# A nanobody against the TrpR-like protein YerC/YecD

This site asks a binder to satisfy several kinds of chemistry in a small space. Aromatic and charged side chains project from the target's helices beside a loop of glycine and alanine, which offers little except backbone. The target is the TrpR-like protein YerC/YecD from Bacillota, and the binder is a 117-residue nanobody. All structures and binding effects described here are computed, not measured.

Target sequence: MKELLANRETRQLLEAVLQLHSIDEAAAFFADIGTVAELKSLAQRLEVARLLKSNATYAQIEALTGASTATISRVKRFLQYGAGGYELILPRLPE

Starting nanobody: QVQLQESGGGLVQPGGSLRLSCAASGFTFSDANMRWYRQAPGEEREFVAFINDDGSFTNYADSVKGRFTISRDNGKNTLYLQMNSLKPEDTAVYFCVAILSPDNVSWGQGTQVTVSS

A model of the two together, with the target as the first chain:
Amino acid sequence: MKELLANRETRQLLEAVLQLHSIDEAAAFFADIGTVAELKSLAQRLEVARLLKSNATYAQIEALTGASTATISRVKRFLQYGAGGYELILPRLPE
Amino acid sequence: QVQLQESGGGLVQPGGSLRLSCAASGFTFSDANMRWYRQAPGEEREFVAFINDDGSFTNYADSVKGRFTISRDNGKNTLYLQMNSLKPEDTAVYFCVAILSPDNVSWGQGTQVTVSS
């Protein structure tokens, strides 16, 4: 966390995200700044996290998302020992 | 040598309060995100609360929201859990957990909390 916030450019990116006020604005910003592959990878990790919190098995998660077991295990580790970002955001999202 | 020592557990009546402490040494406490976990007999360890390194962000399990408060004092290298409105289902061993990174995690030995009806 501290290393992330110590980088000026990283802080600027996070500040930009805080200025987004609608899904249309977020879509425009991420379409410009991210590649399709980057956005798909981030979206996949978020869905994996959601399914893990719903007690889905690895086999179910692989079938639903296409994520590898390595990806699922890494997401699970961050759910358990990450910075709390998944725990913060997941309950705020519509089902 | 990372050391985490929990204290403040004990026996309390339903509706009562306890304050857990976790004294930390052997690392830069202000660099670590901190968590409380608990484990009831025959159960897996369950997330209770999270606080980031400077205390600016906290999060709680749904089962304890509004009743428990996590806090830290970086000047005293101590993590706290204020537990109010305790219920029998809160009976567990409570663990202090220090997270320097997802691959560098240290667990305390735990302190027993028993809420008897």

Residues are numbered sequentially along each chain, without an antibody numbering scheme. Mutations are always in the binder, and each variant is compared with its parent, the best design up to that point.

In the starting model, the binder's Ile99, Val105 and Trp107 gather around the target's Tyr81, while Pro102 and Asp103 of CDR3 meet its Arg77. The binder's Arg35 and Tyr37 hydrogen bond to the target backbone around Gln80. Phe50 and Phe57 of CDR2 cover the target's Ala83, Gly84 and Leu88, and Ser30 and Asp31 of CDR1 reach its Lys2.

## P102R

The predicted effect of P102R on binding is detrimental. In the parent, Pro102 of CDR3 rests against the target's Phe78 and makes a backbone hydrogen bond to its Arg77. The variant has no reliable pose to inspect, but a long, positive side chain is plausibly a poor neighbor for Arg77. The mutation is dropped.

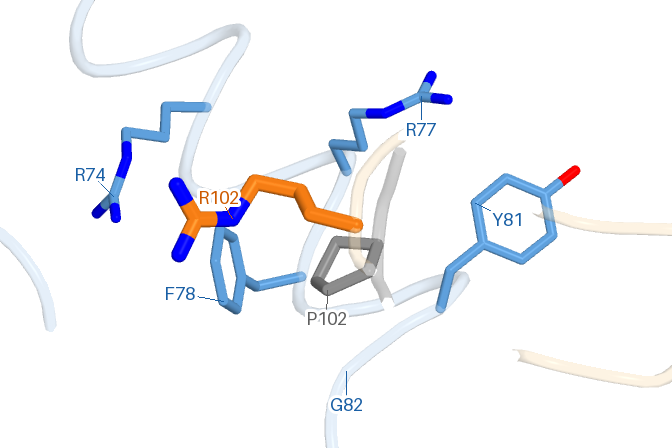
P102R laid onto the parent's pose near the target's Arg77 and Phe78, with the old side chain gray, the new one orange and target residues blue. In every panel, a dashed line is a polar contact in that particular model; the text goes by what most predictions agree on, which may be fewer bonds.

## F57L and P102A

With F57L and P102A together, the modelled hold on the target is looser. Phe57 of CDR2 covers the target's Gly84 and Leu88 in the parent, and Pro102 touches its Phe78. Both replacements trim hydrophobic surface, which may be the cost, but the binder cannot be placed with confidence and the two effects cannot be separated. Neither is kept.

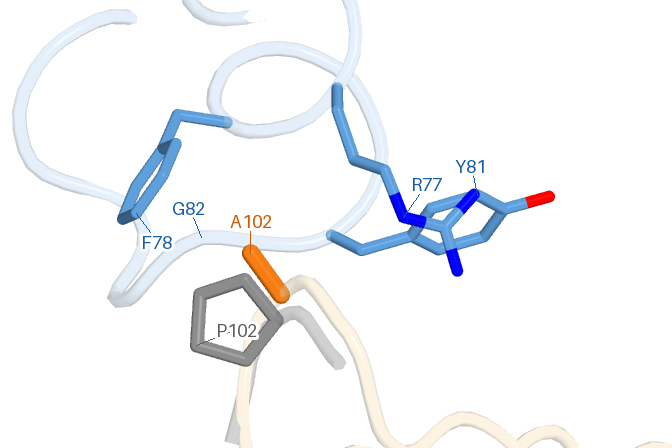
P102A beside the target's Arg77, Phe78 and Tyr81.

## I99W

Placed in the parent, I99W shifts predicted binding unfavorably. Ile99 of CDR3 lies against the target's Tyr81, and no dependable pose emerges with tryptophan there. An indole can stack with tyrosine, but this one probably lacks room, since the binder's Val105 and Trp107 already share that ring. Ile99 stays.

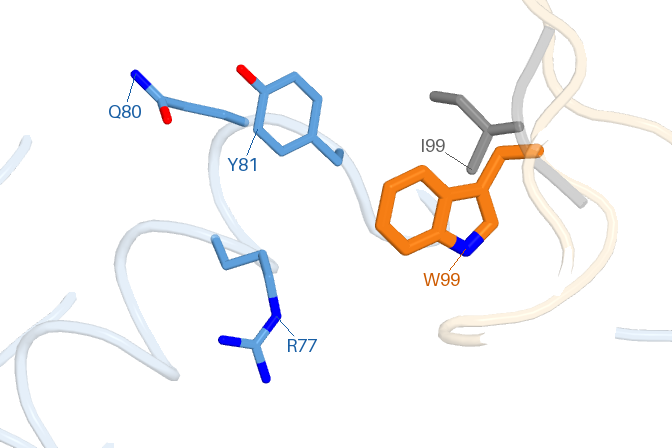
I99W near the target's Arg77, Gln80 and Tyr81.

## P102W

The computed effect of P102W is also detrimental. It replaces the compact proline beside the target's Arg77 and Phe78 with the largest side chain, and the pose again becomes uncertain. With the binder's backbone close enough to bond to Arg77, there may be little space for such bulk. The parent is unchanged.

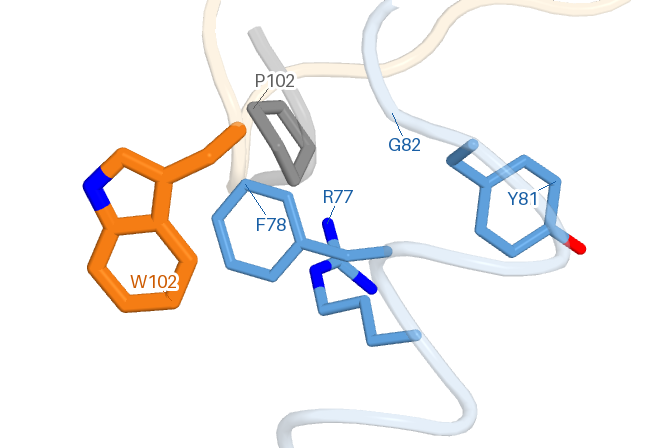
P102W beside the target's Arg77, Phe78 and Tyr81.

## F50L

With F50L, the predicted hold is tighter. Phe50 of CDR2 presses on the target's Ala83 and Gly84, whereas leucine only grazes them. The gains appear elsewhere: the binder's Arg35 now lies against the target's Tyr81, Trp107 hydrogen bonds to that tyrosine, and Pro102 packs against Arg77. My reading is that the rigid ring holds the binder slightly off the loop, and leucine lets it settle. This variant becomes the parent.

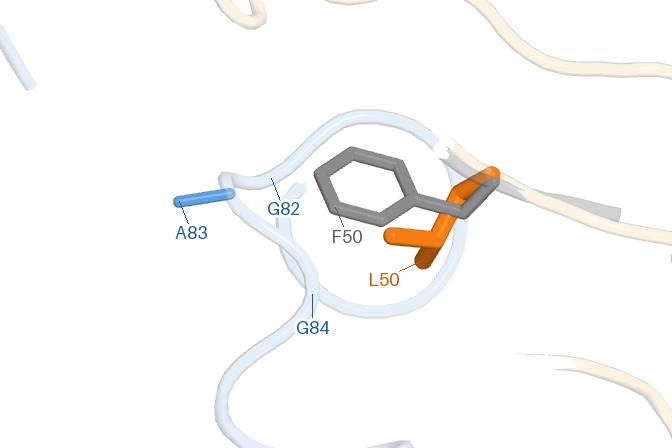
F50L facing the target's Gly82, Ala83 and Gly84.

## D31N and R35V

Introduced together in CDR1, D31N and R35V shift predicted binding sharply for the worse. Asp31 has no persistent target contact in this parent. Arg35, however, hydrogen bonds to the backbone of the target's Leu79, Gln80 and Gly82, which a short, nonpolar valine side chain cannot do. That makes R35V the likelier cause, though it is not isolated and the variant has no credible pose. Both are discarded.

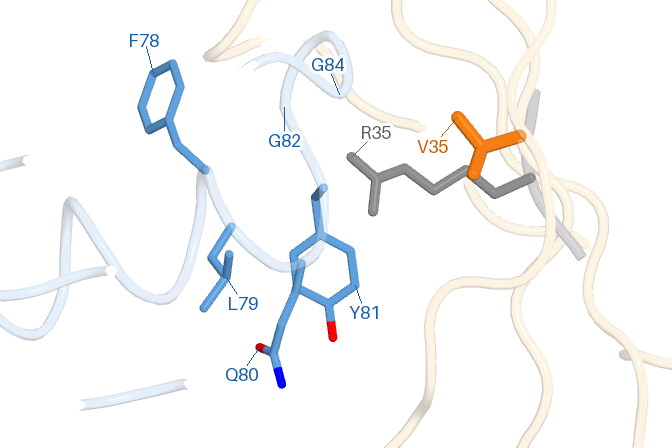
R35V facing the target's Leu79, Gln80, Tyr81 and Gly82.

## I99L

The effect of I99L on modelled binding is detrimental. Leucine touches the target's Tyr81 just as isoleucine does, but the hydrogen bond from the binder's Trp107 to that tyrosine disappears. The two side chains are isomers, so shape seems to matter here, with isoleucine's branch near the backbone perhaps fitting the ring better. Ile99 is retained.

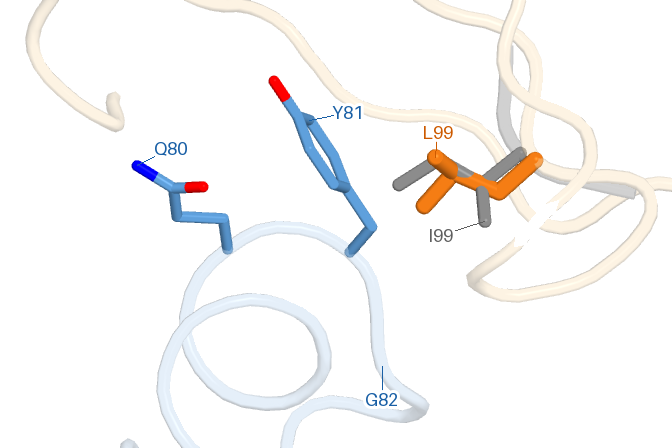
I99L beside the target's Gln80, Tyr81 and Gly82.

## N59Y and P102V

With N59Y and P102V, the expected hold on the target is tighter. In CDR2, Tyr59 preserves the hydrogen bond that asparagine makes to the backbone of the target's Glu87, and adds packing against Glu87 and Leu88. Val102 keeps the backbone bond to the target's Arg77 and the contacts with Phe78 and Tyr81, though it no longer packs on Arg77.

Nearby, the binder's Asp103 gains a salt bridge to the target's Arg74, while Phe57 loses touch with Gly84. The added aromatic surface and the new ion pair could both help, and this variant cannot apportion the credit. Both mutations are carried forward.

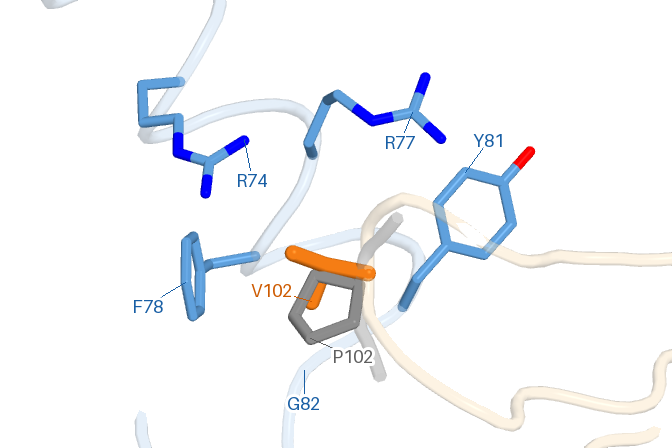
P102V among the target's Arg74, Arg77, Phe78 and Tyr81.

## N52V and D54G

Placed in CDR2 of the parent, N52V and D54G shift predicted binding favorably. Asn52 has no lasting target contact, whereas valine finds a hydrophobic partner in the target's Met1. Asp54 lies against the target's Lys2, which glycine hardly reaches.

The binder's Ser30 and Asp31 recover their backbone hydrogen bond and salt bridge to Lys2, and Leu50 settles on Ala83. These gains apparently outweigh the loss of Phe47's contact with the target's Glu87 and Trp107's hydrogen bond to Tyr81. Removing Asp54 may free the lysine for Asp31, but neither mutation is tested alone. Both enter the parent.

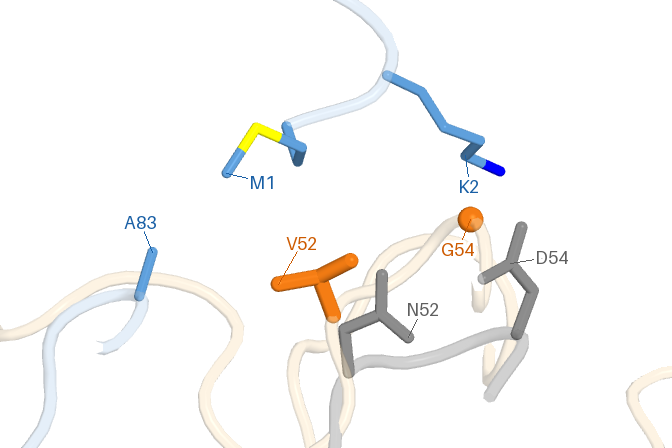
N52V and D54G near the target's Met1, Lys2 and Ala83.

## N33F and Y59K

The combined effect of N33F and Y59K on predicted binding is detrimental. In CDR1, Asn33 only brushes the target's Ala83, while phenylalanine contacts Met1, Gly82 and Ala83. Lys59 still touches the target's Glu87 but gives up tyrosine's hydrogen bond and its contact with Leu88, and no salt bridge forms despite the opposite charges. The losses at 59 may dominate, or Phe33 may crowd the loop. Neither is kept.

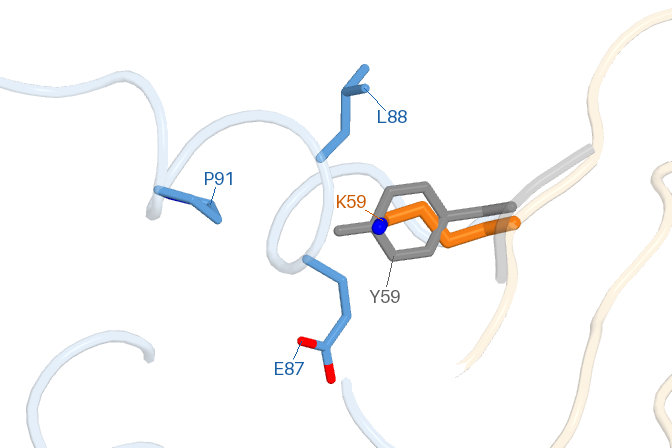
Y59K beside the target's Glu87, Leu88 and Pro91.

## L50V and F57N

With L50V and F57N, the computed hold is much looser. Valine only skims the target loop where Leu50 rests on Ala83, and Asn57 has nothing to replace the phenylalanine's contact with the target's Leu88. The binder's Tyr59 trades its hold on Glu87 for contact with Gly84, and Ser30 loses its bond to Lys2, although Phe47 regains Glu87. Shrinking both side chains seems to leave CDR2 poorly supported, and the pair is dropped.

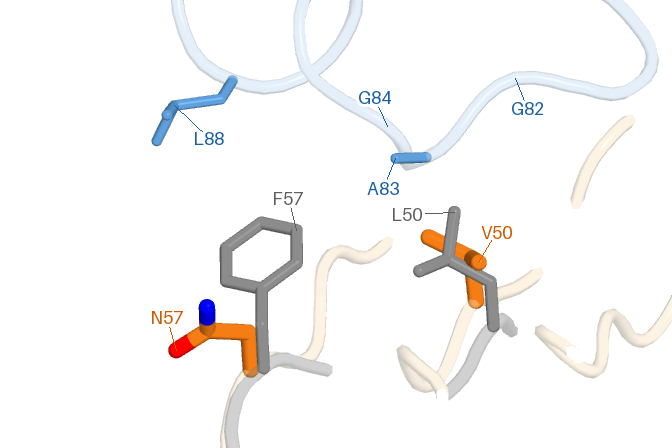
L50V and F57N facing the target's Gly82, Ala83, Gly84 and Leu88.

## R35Y and I99Y

Set into the parent, R35Y and I99Y shift predicted binding strongly in the unfavorable direction. Arg35 and Ile99 both touch the target's Tyr81, and the arginine also bonds to the surrounding backbone. No trustworthy pose results. A phenol is unlikely to reproduce those bonds, and two new rings may overfill the space. The parent stands.

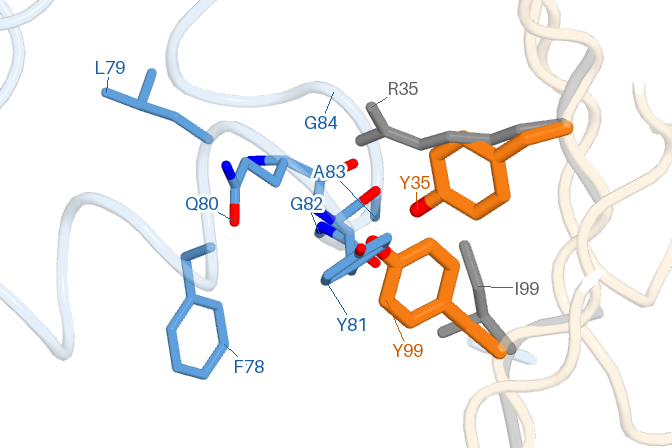
R35Y and I99Y laid onto the parent's pose along the target's Phe78 to Gly84.

## L50R and D103Y

The modelled effect of L50R with D103Y is severely detrimental. Arg50 trades leucine's contact with the target's Ala83 for packing and a backbone hydrogen bond at Gly84. Tyr103 leans on the target's Arg77 but forfeits the aspartate's salt bridges to Arg74 and Arg77. The binder's Arg35 also loses its bond to Leu79, and Tyr59 lets go of Glu87. Lost charge pairing and crowding at the loop could each contribute, and neither mutation is kept.

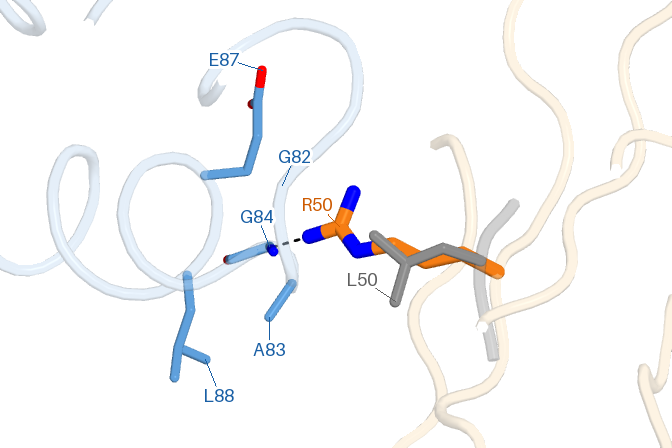
L50R near the target's Ala83, Gly84 and Glu87.

## R35Q

With R35Q alone, the predicted hold is looser. Glutamine retains the hydrogen bond to the backbone of the target's Gln80, but loses those to Leu79 and Gly82 along with the packing on Tyr81. Polarity alone appears insufficient: arginine's length and broad guanidinium group probably let it span this stretch of backbone. Arg35 stays.

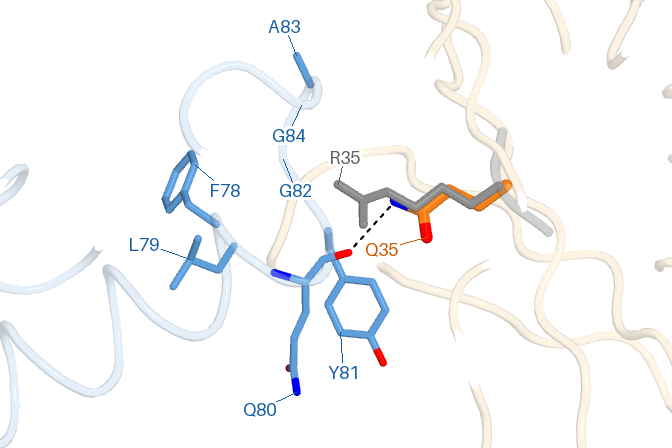
R35Q facing the target's Leu79, Gln80, Tyr81 and Gly82.

## V102P

Returning to the starting residue with V102P shifts computed binding unfavorably. Proline keeps the backbone bond to the target's Arg77 and the contact with Phe78, but misses Tyr81, which valine reaches. This isolates a benefit of valine in the present parent, plausibly better coverage of the aromatic pair, without settling what Tyr59 contributes. Val102 is retained.

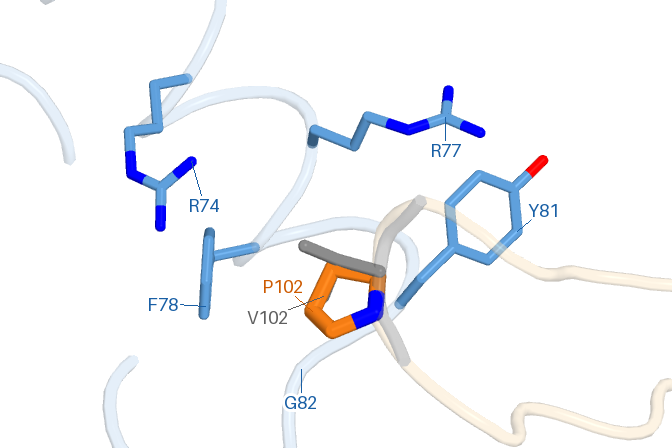
V102P beside the target's Arg77, Phe78 and Tyr81.

## G54S

The predicted effect of G54S on binding is neutral. Serine in this CDR2 position contacts the target's Lys2, which glycine scarcely touches, yet the extra contact brings no clear gain. The position seems to tolerate either small residue, and the parent keeps Gly54.

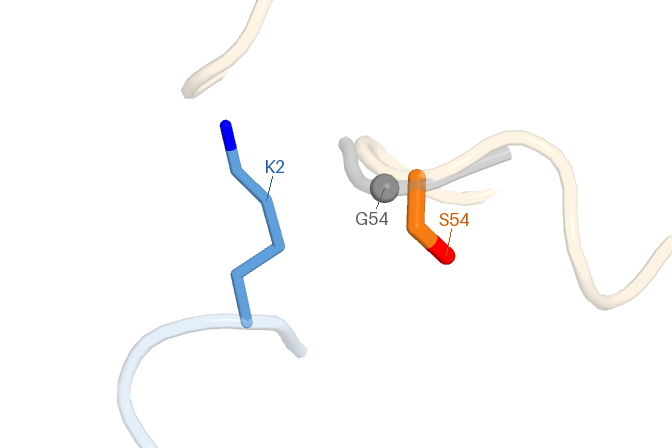
G54S next to the target's Lys2.

## What this target wants from a binder

The best design carries F50L, N52V, D54G, N59Y and P102V. It is predicted to bind far better than the starting nanobody, and its interface is modelled with confidence.

Final nanobody: QVQLQESGGGLVQPGGSLRLSCAASGFTFSDANMRWYRQAPGEEREFVALIVDGGSFTYYADSVKGRFTISRDNGKNTLYLQMNSLKPEDTAVYFCVAILSVDNVSWGQGTQVTVSS

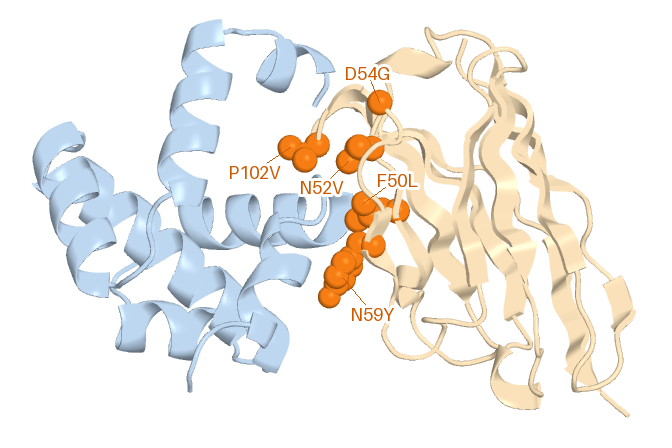
The final complex, with the target pale blue, the binder pale orange and side chains that differ from the start as orange spheres.

The predictions favor a close hydrophobic fit around the target's Tyr81, supplied by the binder's Ile99, Val102, Val105 and Trp107, with branched, modestly sized residues at 99 and 102. Beside these, they favor arginine at 35 to bond with the backbone of the target's Leu79, Gln80 and Gly82, accompanied by the bond from the binder's Tyr37 to Gln80.

In CDR2, the models prefer leucine at 50 over the target's Ala83. They also support aromatics at 57 and 59 against its Glu87 and Leu88, valine at 52 against its Met1, and a small residue at 54, although much of that evidence comes from paired mutations. At the edges, the binder's Asp103 pairs with the target's Arg74 and Arg77, while Ser30, Asp31 and Asp53 engage Lys2.

The predictions argue against large side chains at 99 or 102, phenylalanine at 50 and shorter replacements for Arg35. Less directly, they discourage shrinking 50 and 57 together or giving up the charge at 103. A mutation is best judged across the whole interface, since a residue that touches less can accompany a better predicted fit for its neighbors.